Biochemist: The target is an anti-sigma factor antagonist from Streptomyces varsoviensis: MGGGYHDGYATAPAGDLEYRAGSHLRLRTHATYGFTVAEPLGEIDIATVGEVRPLLDAVTEGPAPTLAVDLRATTFFDCAGLSLLSRLHNRITERGGRLYLVCDQPLTLRMLRIVGMDERLRPAPTLEAALARAS

The starting antibody Fv, numbered sequentially along each chain, is: VH: EVQLQQSGPELVKPGASVKISCKASGYTSNYTLWNWVKQSPEKSLEWIGEMIPSRGSETYNQNFKAKATLTVDQSSSTAYMQLKSLTSEDSAVYYCAREELILRKHIVFRMDVWGTGTTVTVSS VL: DIQMTQSPASLSASVGATVTITCRTSENVYNYLAWYQQRQGKSPQLLVYAASRLADGVPSRFSGSGSGTQYSLKINSLQSEDVARYYCQHLFNSPQTFGGGTQLEIK

A model of the two together, with the target as the first chain:
Amino acid sequence: MGGGYHDGYATAPAGDLEYRAGSHLRLRTHATYGFTVAEPLGEIDIATVGEVRPLLDAVTEGPAPTLAVDLRATTFFDCAGLSLLSRLHNRITERGGRLYLVCDQPLTLRMLRIVGMDERLRPAPTLEAALARAS
Amino acid sequence: EVQLQQSGPELVKPGASVKISCKASGYTSNYTLWNWVKQSPEKSLEWIGEMIPSRGSETYNQNFKAKATLTVDQSSSTAYMQLKSLTSEDSAVYYCAREELILRKHIVFRMDVWGTGTTVTVSS
Amino acid sequence: DIQMTQSPASLSASVGATVTITCRTSENVYNYLAWYQQRQGKSPQLLVYAASRLADGVPSRFSGSGSGTQYSLKINSLQSEDVARYYCQHLFNSPQTFGGGTQLEIK
Repeated sequence: MGGGYHDGYATAPAGDLEYRAGSHLRLRTHATYGFTVAEPLGEIDIATVGEVRPLLDAVTEGPAPTLAVDLRATTFFDCAGLSLLSRLHNRITERGGRLYLVCDQPLTLRMLRIVGMDERLRPAPTLEAALARAS
Repeated sequence: EVQLQQSGPELVKPGASVKISCKASGYTSNYTLWNWVKQSPEKSLEWIGEMIPSRGSETYNQNFKAKATLTVDQSSSTAYMQLKSLTSEDSAVYYCAREELILRKHIVFRMDVWGTGTTVTVSS
Repeated sequence: DIQMTQSPASLSASVGATVTITCRTSENVYNYLAWYQQRQGKSPQLLVYAASRLADGVPSRFSGSGSGTQYSLKINSLQSEDVARYYCQHLFNSPQTFGGGTQLEIK
């Protein structure tokens, strides 16, 4: 995967944007509450993470980025997905930003809890709930 | 090699409480969970709940939420399950089990080590 | 709760036979399925995890298969020491549930 897809990068407008790999929709983004919400779709695993990571990197360029990642449309999430989220969190935090995680899938939540990522990522069932937890 | 040694049999009266211990010979990691399972005299198995010792995080089967309390003493590598308000329907063999999260290409879970079992008999 | 329907409830076969025990789930468990052997008076022991992966030390005559809502445990070349009760279990979500068990005997 080469660097940077052009649509939706860092400066994405307040409208909905879609990013595809061939015929497969991989990521939707939209703006709400003044920041980007990224919705990965389908599987996030070793086969697909290379398509999603550059897009997430693009929307987190610059100082103090704010991003919400909404996993409710993700159908499968494995070790590569955990690494993606960990890397994303570290990237945003090092830049002084904030990451919100939306997830209501029991298996994904169990994985996050067991590996100890739930305290850092603080997943919530809705974006509104995630914002309410942020202090 | 990990072994789980459970406390000995309990004979108790209805309404009493018991606390079952499960001591590990090996130390649990962040990717290991304690589980508790009930085996009825009819040999059915029911999952009671799980505990992540490093996080103090527990999840219960709703059927046991009012019955069981799971705790852990990390310094002694010992998990505990307290059963309260016992009735004859609680007479069973209770097992602890180690569940391991295996982190490779795909995340998998397995209950690879089971305890010795603790027989609880509730007599009238 | 995910219902686990295990069949048969009991099974009798000769040494050397091949036997199959099935586990049907009420919804997809995404291969988060395990098989256990419990000998008389003993604790359960893990045979298979992730639907098809053999646990350490388990003889290769045991194998697991399946996906979605249907899974099987197969024992080739049945041995007398395989007399036990067998259970399936899903580990997909809470609560985890077990099949009703299959008692295997040698005739």

All structures and outcomes here are computed, not measured.

The first variant puts phenylalanine in place of VH Leu33, arginine in place of VH Glu99, threonine in place of VH Ile107 and aspartate in place of VL Asn93. How does it rate?

Structural biologist: VH Leu33 touches target Ile114, VH Glu99 pairs with target Arg110, and VH Ile107 lies against target Asp78, Cys79, Leu82 and Met111. VL Asn93 grazes target Pro106. The prediction is very harmful, with no reliable binding pose. Arginine facing arginine may repel, but the substitutions can't be judged separately.

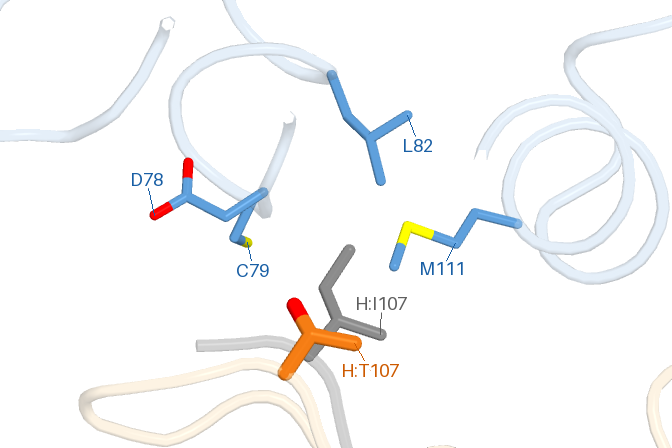
Threonine in place of VH Ile107, overlaid on the earlier pose by target Asp78, Cys79, Leu82 and Met111, with the old side chain gray, the new orange and the target blue. Dashes in these pictures mark polar contacts in a single prediction; a bond that most other predictions lack is treated as absent in the text.

Biochemist: Does leucine in place of VL Ser94 make a stronger binder?

Structural biologist: The serine has no steady contact. Yes, it is predicted stronger, and we keep it. Leucine rests against target Arg110, probably covering the nonpolar stem of that side chain. VH Phe109 also gains contact with target Leu107, and VL Asn93 settles against target Pro106.

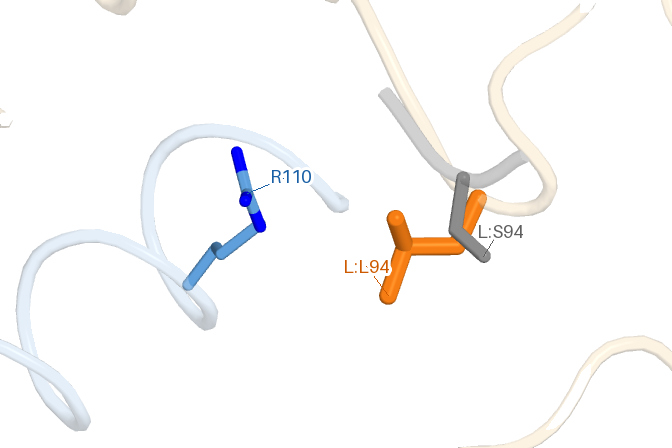
Leucine in place of VL Ser94, with target Arg110.

Biochemist: Do valine in place of VH Leu33, asparagine in place of VH Lys105 and phenylalanine in place of VL Tyr32 sacrifice strength?

Structural biologist: The leucine meets target Ile114, the lysine brushes target Phe76 and Asp78, and the tyrosine sits on target Leu107. No, predicted strength improves, and all three carry forward. Valine and phenylalanine keep the same partners, while asparagine brushes only Asp78. Such similar contacts don't explain the gain.

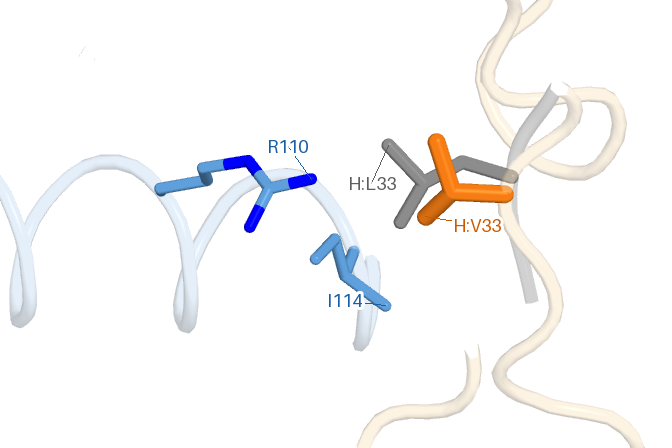
Valine in place of VH Leu33, with target Arg110 and Ile114.

Biochemist: Rate aspartate in place of VH Leu103, glutamate in place of VH Arg104 and leucine in place of VH Phe109.

Structural biologist: VH Leu103 now lies against target Cys79 and Leu82, VH Arg104 grazes that cysteine, and VH Phe109 spans target Leu107, Arg110 and Ile114. Very harmful, most likely. Aspartate and leucine keep only glancing contacts and glutamate has no steady one, though VH Arg55 gains contact with target Arg113. Lost nonpolar packing is a plausible cause.

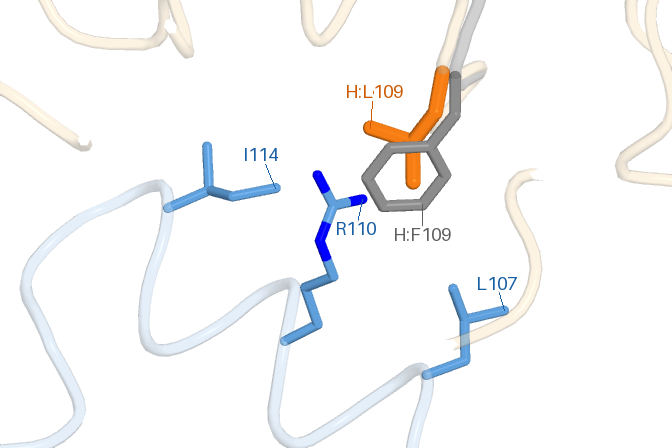
Leucine in place of VH Phe109, with target Leu107, Arg110 and Ile114.

Biochemist: With glutamate in place of VH Leu101, leucine in place of VL Phe92 and phenylalanine in place of VL Leu94, is the variant stronger than the best design so far?

Structural biologist: The old residues touch target Ile114, Leu107 and Arg110, respectively. No, it is predicted far weaker, and no convincing pose emerges. Burying a charge against isoleucine could be costly, though either VL substitution may contribute.

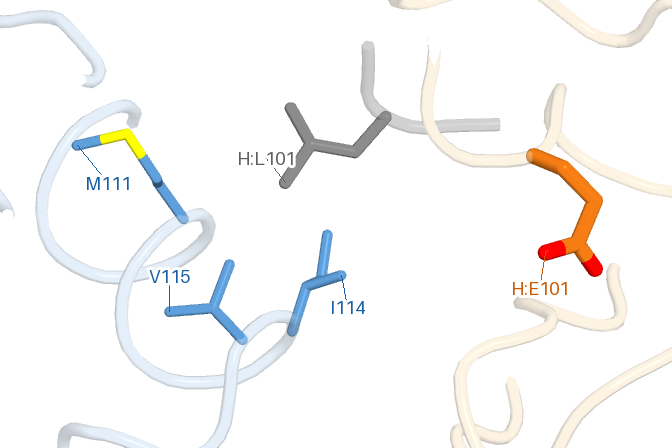
Glutamate in place of VH Leu101, overlaid on the earlier pose by target Met111, Ile114 and Val115.

Biochemist: Does aspartate in place of VH Ser57 cost any strength?

Structural biologist: That serine makes no lasting contact. No, predicted strength is preserved, and the best design so far stands. Aspartate only skims target Arg113, presumably too lightly to matter.

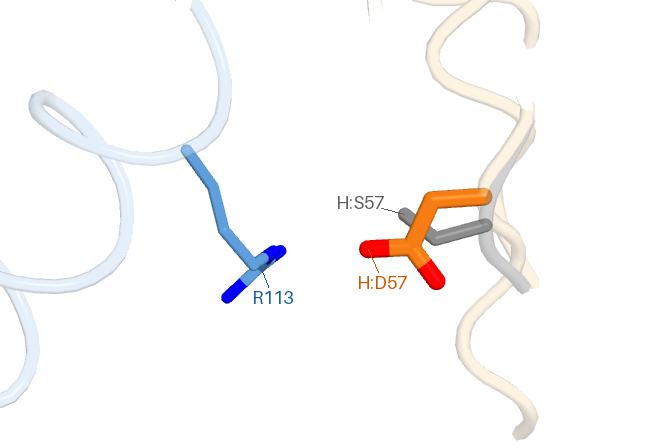
Aspartate in place of VH Ser57, with target Arg113.

Biochemist: How would you rate glutamate in place of VH Leu103, proline in place of VH Ile107, glycine in place of VH Phe109 and histidine in place of VL Leu91?

Structural biologist: VH Leu103 contacts target Cys79 and Leu82, VH Ile107 target Asp78 and Met111, and VH Phe109 target Leu107, Arg110 and Ile114. VL Leu91 has no steady partner. The prediction is severely harmful, with no dependable pose. The CDR-H3 loop probably loses too much nonpolar surface, and proline and glycine may also alter its shape.

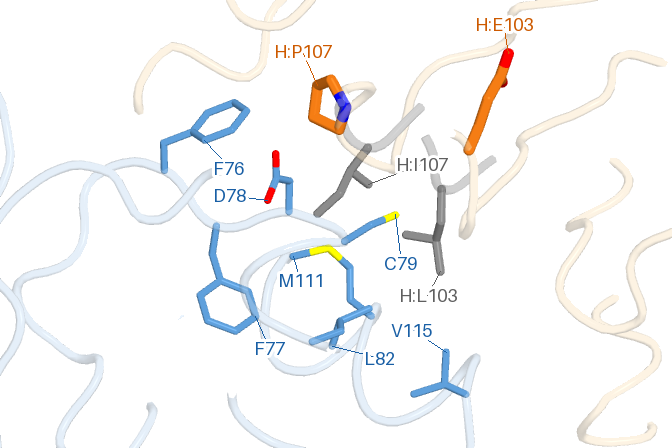
Glutamate in place of VH Leu103 and proline in place of VH Ile107, with target Phe77, Asp78, Cys79, Leu82 and Met111.

Biochemist: Is binding stronger with tryptophan in place of VH Glu99?

Structural biologist: The glutamate forms a salt bridge with target Arg110. No, it is predicted much weaker, without a credible pose. This substitution stands alone, so the position clearly matters in the model. Tryptophan removes the arginine's charge partner and may also crowd the site.

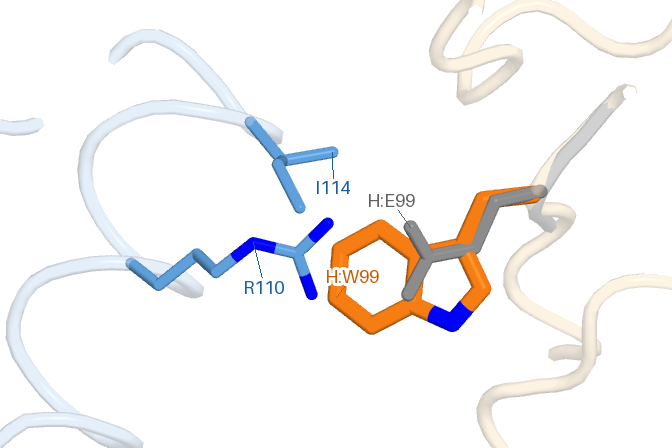
Tryptophan in place of VH Glu99, overlaid on the earlier pose by target Arg110 and Ile114.

Biochemist: Take asparagine in place of VH Arg55, valine in place of VH Leu103, tyrosine in place of VL Leu94 and aspartate in place of VL Gln96. Is strength sacrificed?

Structural biologist: VH Arg55 forms salt bridges with target Asp118 and Glu119, and VH Leu103 meets target Cys79 and Leu82. VL Leu94 rests on target Arg110, which VL Gln96 grazes. Yes, predicted strength falls. Asparagine hydrogen-bonds to Asp118, valine just reaches Cys79, and aspartate has no steady contact. Tyrosine lies on Arg110 and hydrogen-bonds to it and target Arg113, whose backbone also bonds to VH Ser54. These bonds apparently don't repay the lost salt bridges and packing.

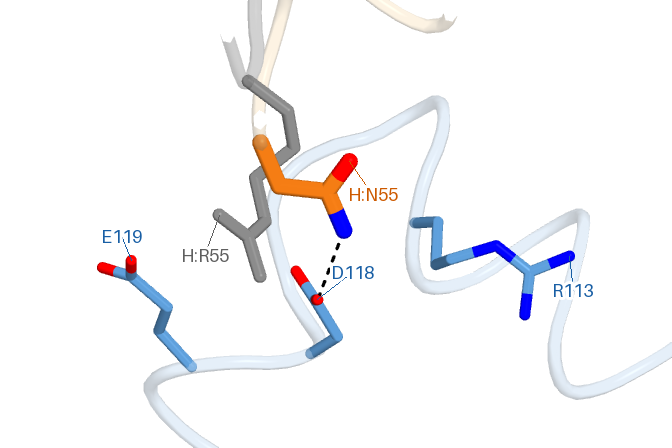
Asparagine in place of VH Arg55, with target Arg113, Asp118 and Glu119.

Biochemist: Rate glycine in place of VL Phe92.

Structural biologist: The ring sits against target Leu107. Neutral, most likely, so phenylalanine stays. The glycine backbone hydrogen-bonds to target Arg110, while VH Phe109 loses its packing against that arginine and target Ile114. The gain and losses may cancel.

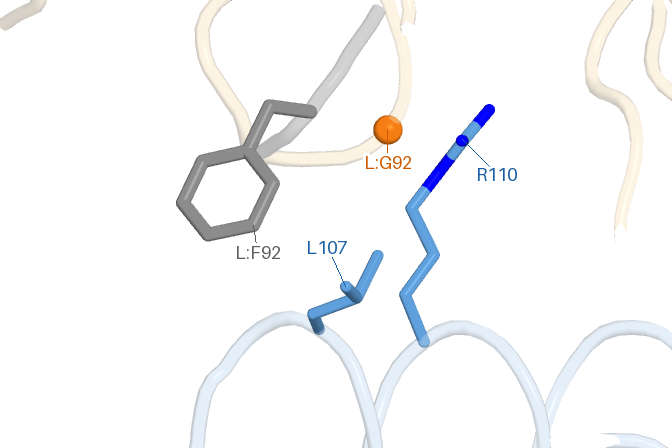
Glycine in place of VL Phe92, with the old binder overlaid on the new pose by target Leu107 and Arg110.

Biochemist: Within VH, do alanine in place of Val33, lysine in place of Arg55, glycine in place of Arg104 and valine in place of Ile107 give a stronger binder?

Structural biologist: In order, the old residues touch target Ile114, pair with target Asp118 and Glu119, graze target Cys79, and contact target Asp78 and Met111. No, the variant is predicted weaker. Lysine keeps both salt bridges but packs only against Asp118, valine keeps its partners, and glycine brushes Asp78 and Cys79. Alanine loses Ile114, so thinner packing may be responsible.

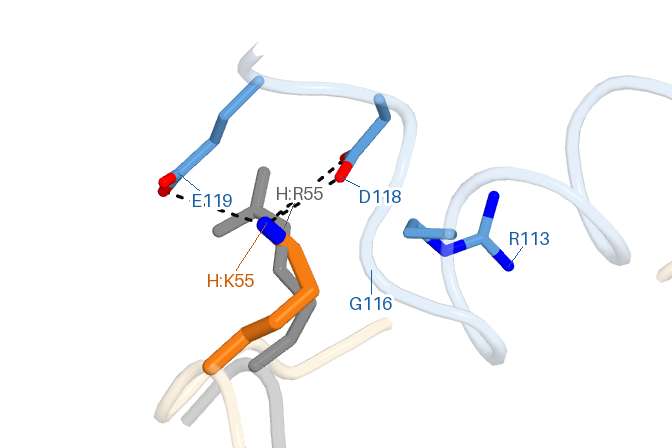
Lysine in place of VH Arg55, with target Arg113, Asp118 and Glu119.

Biochemist: Is strength lost with lysine in place of VH Tyr31, lysine in place of VH Leu103 and valine in place of VL Leu94?

Structural biologist: The tyrosine covers target Ile114 and Val115, the VH leucine target Cys79 and Leu82, and the VL leucine target Arg110. Yes, the predicted loss is large, and no trustworthy pose remains. Lysines probably suit these nonpolar patches poorly, though valine's share is unknown.

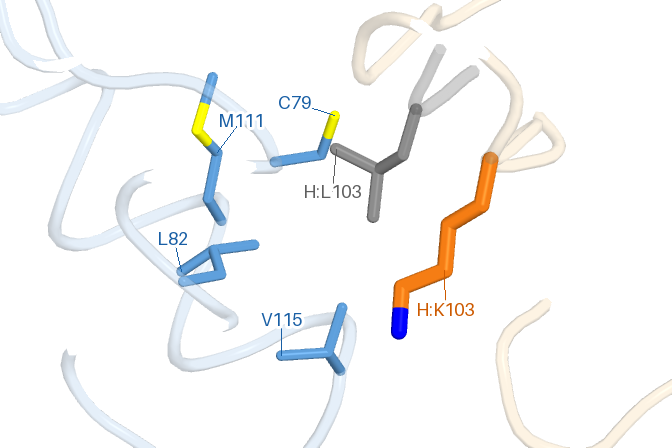
Lysine in place of VH Leu103, with target Cys79, Leu82, Met111 and Val115.

Biochemist: Rate aspartate in place of VH Ser57, glycine in place of VH Arg104, proline in place of VH His106 and serine in place of VL Asn93.

Structural biologist: VH Ser57 and His106 lack steady contacts, VH Arg104 grazes target Cys79, and VL Asn93 touches target Pro106. Beneficial, most likely, and all four are kept. Glycine makes a backbone-to-backbone hydrogen bond with Cys79, proline brushes target Phe77 and Asp78, and VH Leu103 gains target Val115. Serine has no steady contact, and aspartate sits near the like charge of target Asp118. A reshaped CDR-H3 may explain the gain, but glycine can't take sole credit, since it also appears in a variant predicted weaker.

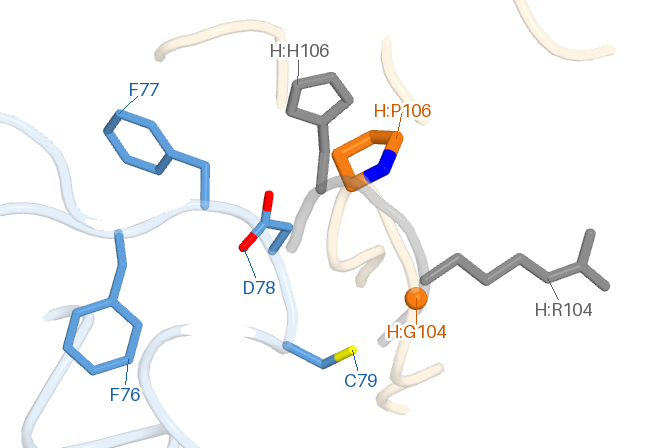
Glycine in place of VH Arg104 and proline in place of VH His106, with target Phe76, Phe77, Asp78 and Cys79.

Biochemist: Do glycine in place of VH Tyr31, phenylalanine in place of VH Leu103 and aspartate in place of VL Leu94 strengthen the best design so far?

Structural biologist: The tyrosine contacts target Ile114 and Val115, the VH leucine that same valine, and the VL leucine target Arg110. No, predicted binding is far weaker. Glycine only skims Ile114, phenylalanine shifts to target Cys79, and aspartate hardly reaches Arg110 despite its opposite charge. Uncovering the nonpolar patch probably contributes.

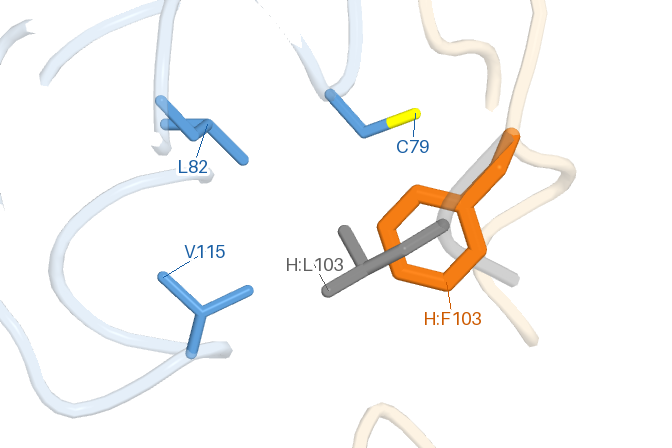
Phenylalanine in place of VH Leu103, with target Cys79, Leu82 and Val115.

Biochemist: Which design is best overall?

Structural biologist: It has Val33, Asp57, Gly104, Asn105 and Pro106 in VH, and Phe32, Ser93 and Leu94 in VL. It is predicted to be far better than the start, with moderate confidence in its interface. Its sequence is: VH: EVQLQQSGPELVKPGASVKISCKASGYTSNYTVWNWVKQSPEKSLEWIGEMIPSRGDETYNQNFKAKATLTVDQSSSTAYMQLKSLTSEDSAVYYCAREELILGNPIVFRMDVWGTGTTVTVSS VL: DIQMTQSPASLSASVGATVTITCRTSENVYNFLAWYQQRQGKSPQLLVYAASRLADGVPSRFSGSGSGTQYSLKINSLQSEDVARYYCQHLFSLPQTFGGGTQLEIK

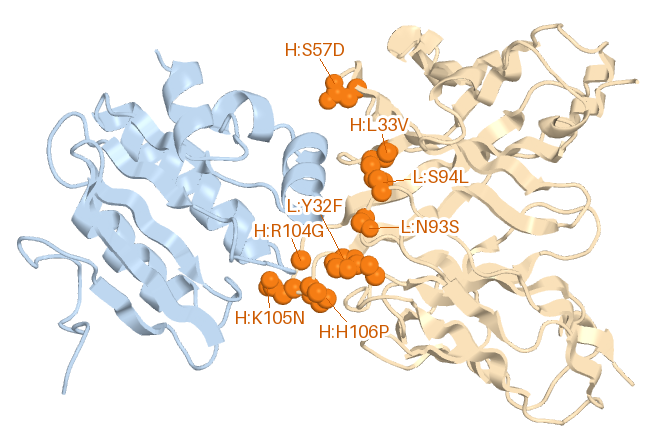
The final complex, target pale blue and binder pale orange, with side chains that differ from the start as orange spheres.

Biochemist: What does this target want from a binder?

Structural biologist: The predictions favor nonpolar cover for its helical surface. VH Tyr31, Val33, Ile52, Leu101 and Leu103 cover target Ile114 and Val115, while VH Phe109 and VL Phe32 meet target Leu107. The ring of VL Phe92 joins them but appears dispensable.

They also favor complementary charges: VH Glu99 and Glu50 for target Arg110, with Glu50 also reaching target Arg113, and VH Arg55 for target Asp118 and Glu119. VL Leu94 adds useful packing against Arg110. In CDR-H3, Gly104 and Ile107 hydrogen-bond to the backbone of target Cys79 and Phe77, and the isoleucine also packs against target Met111.

They disfavor replacing VH Glu99 with a bulky residue. Charges at VH positions 31, 101 and 103, and smaller side chains at VH 31 and 109, also look best avoided, though that evidence comes only from combined substitutions.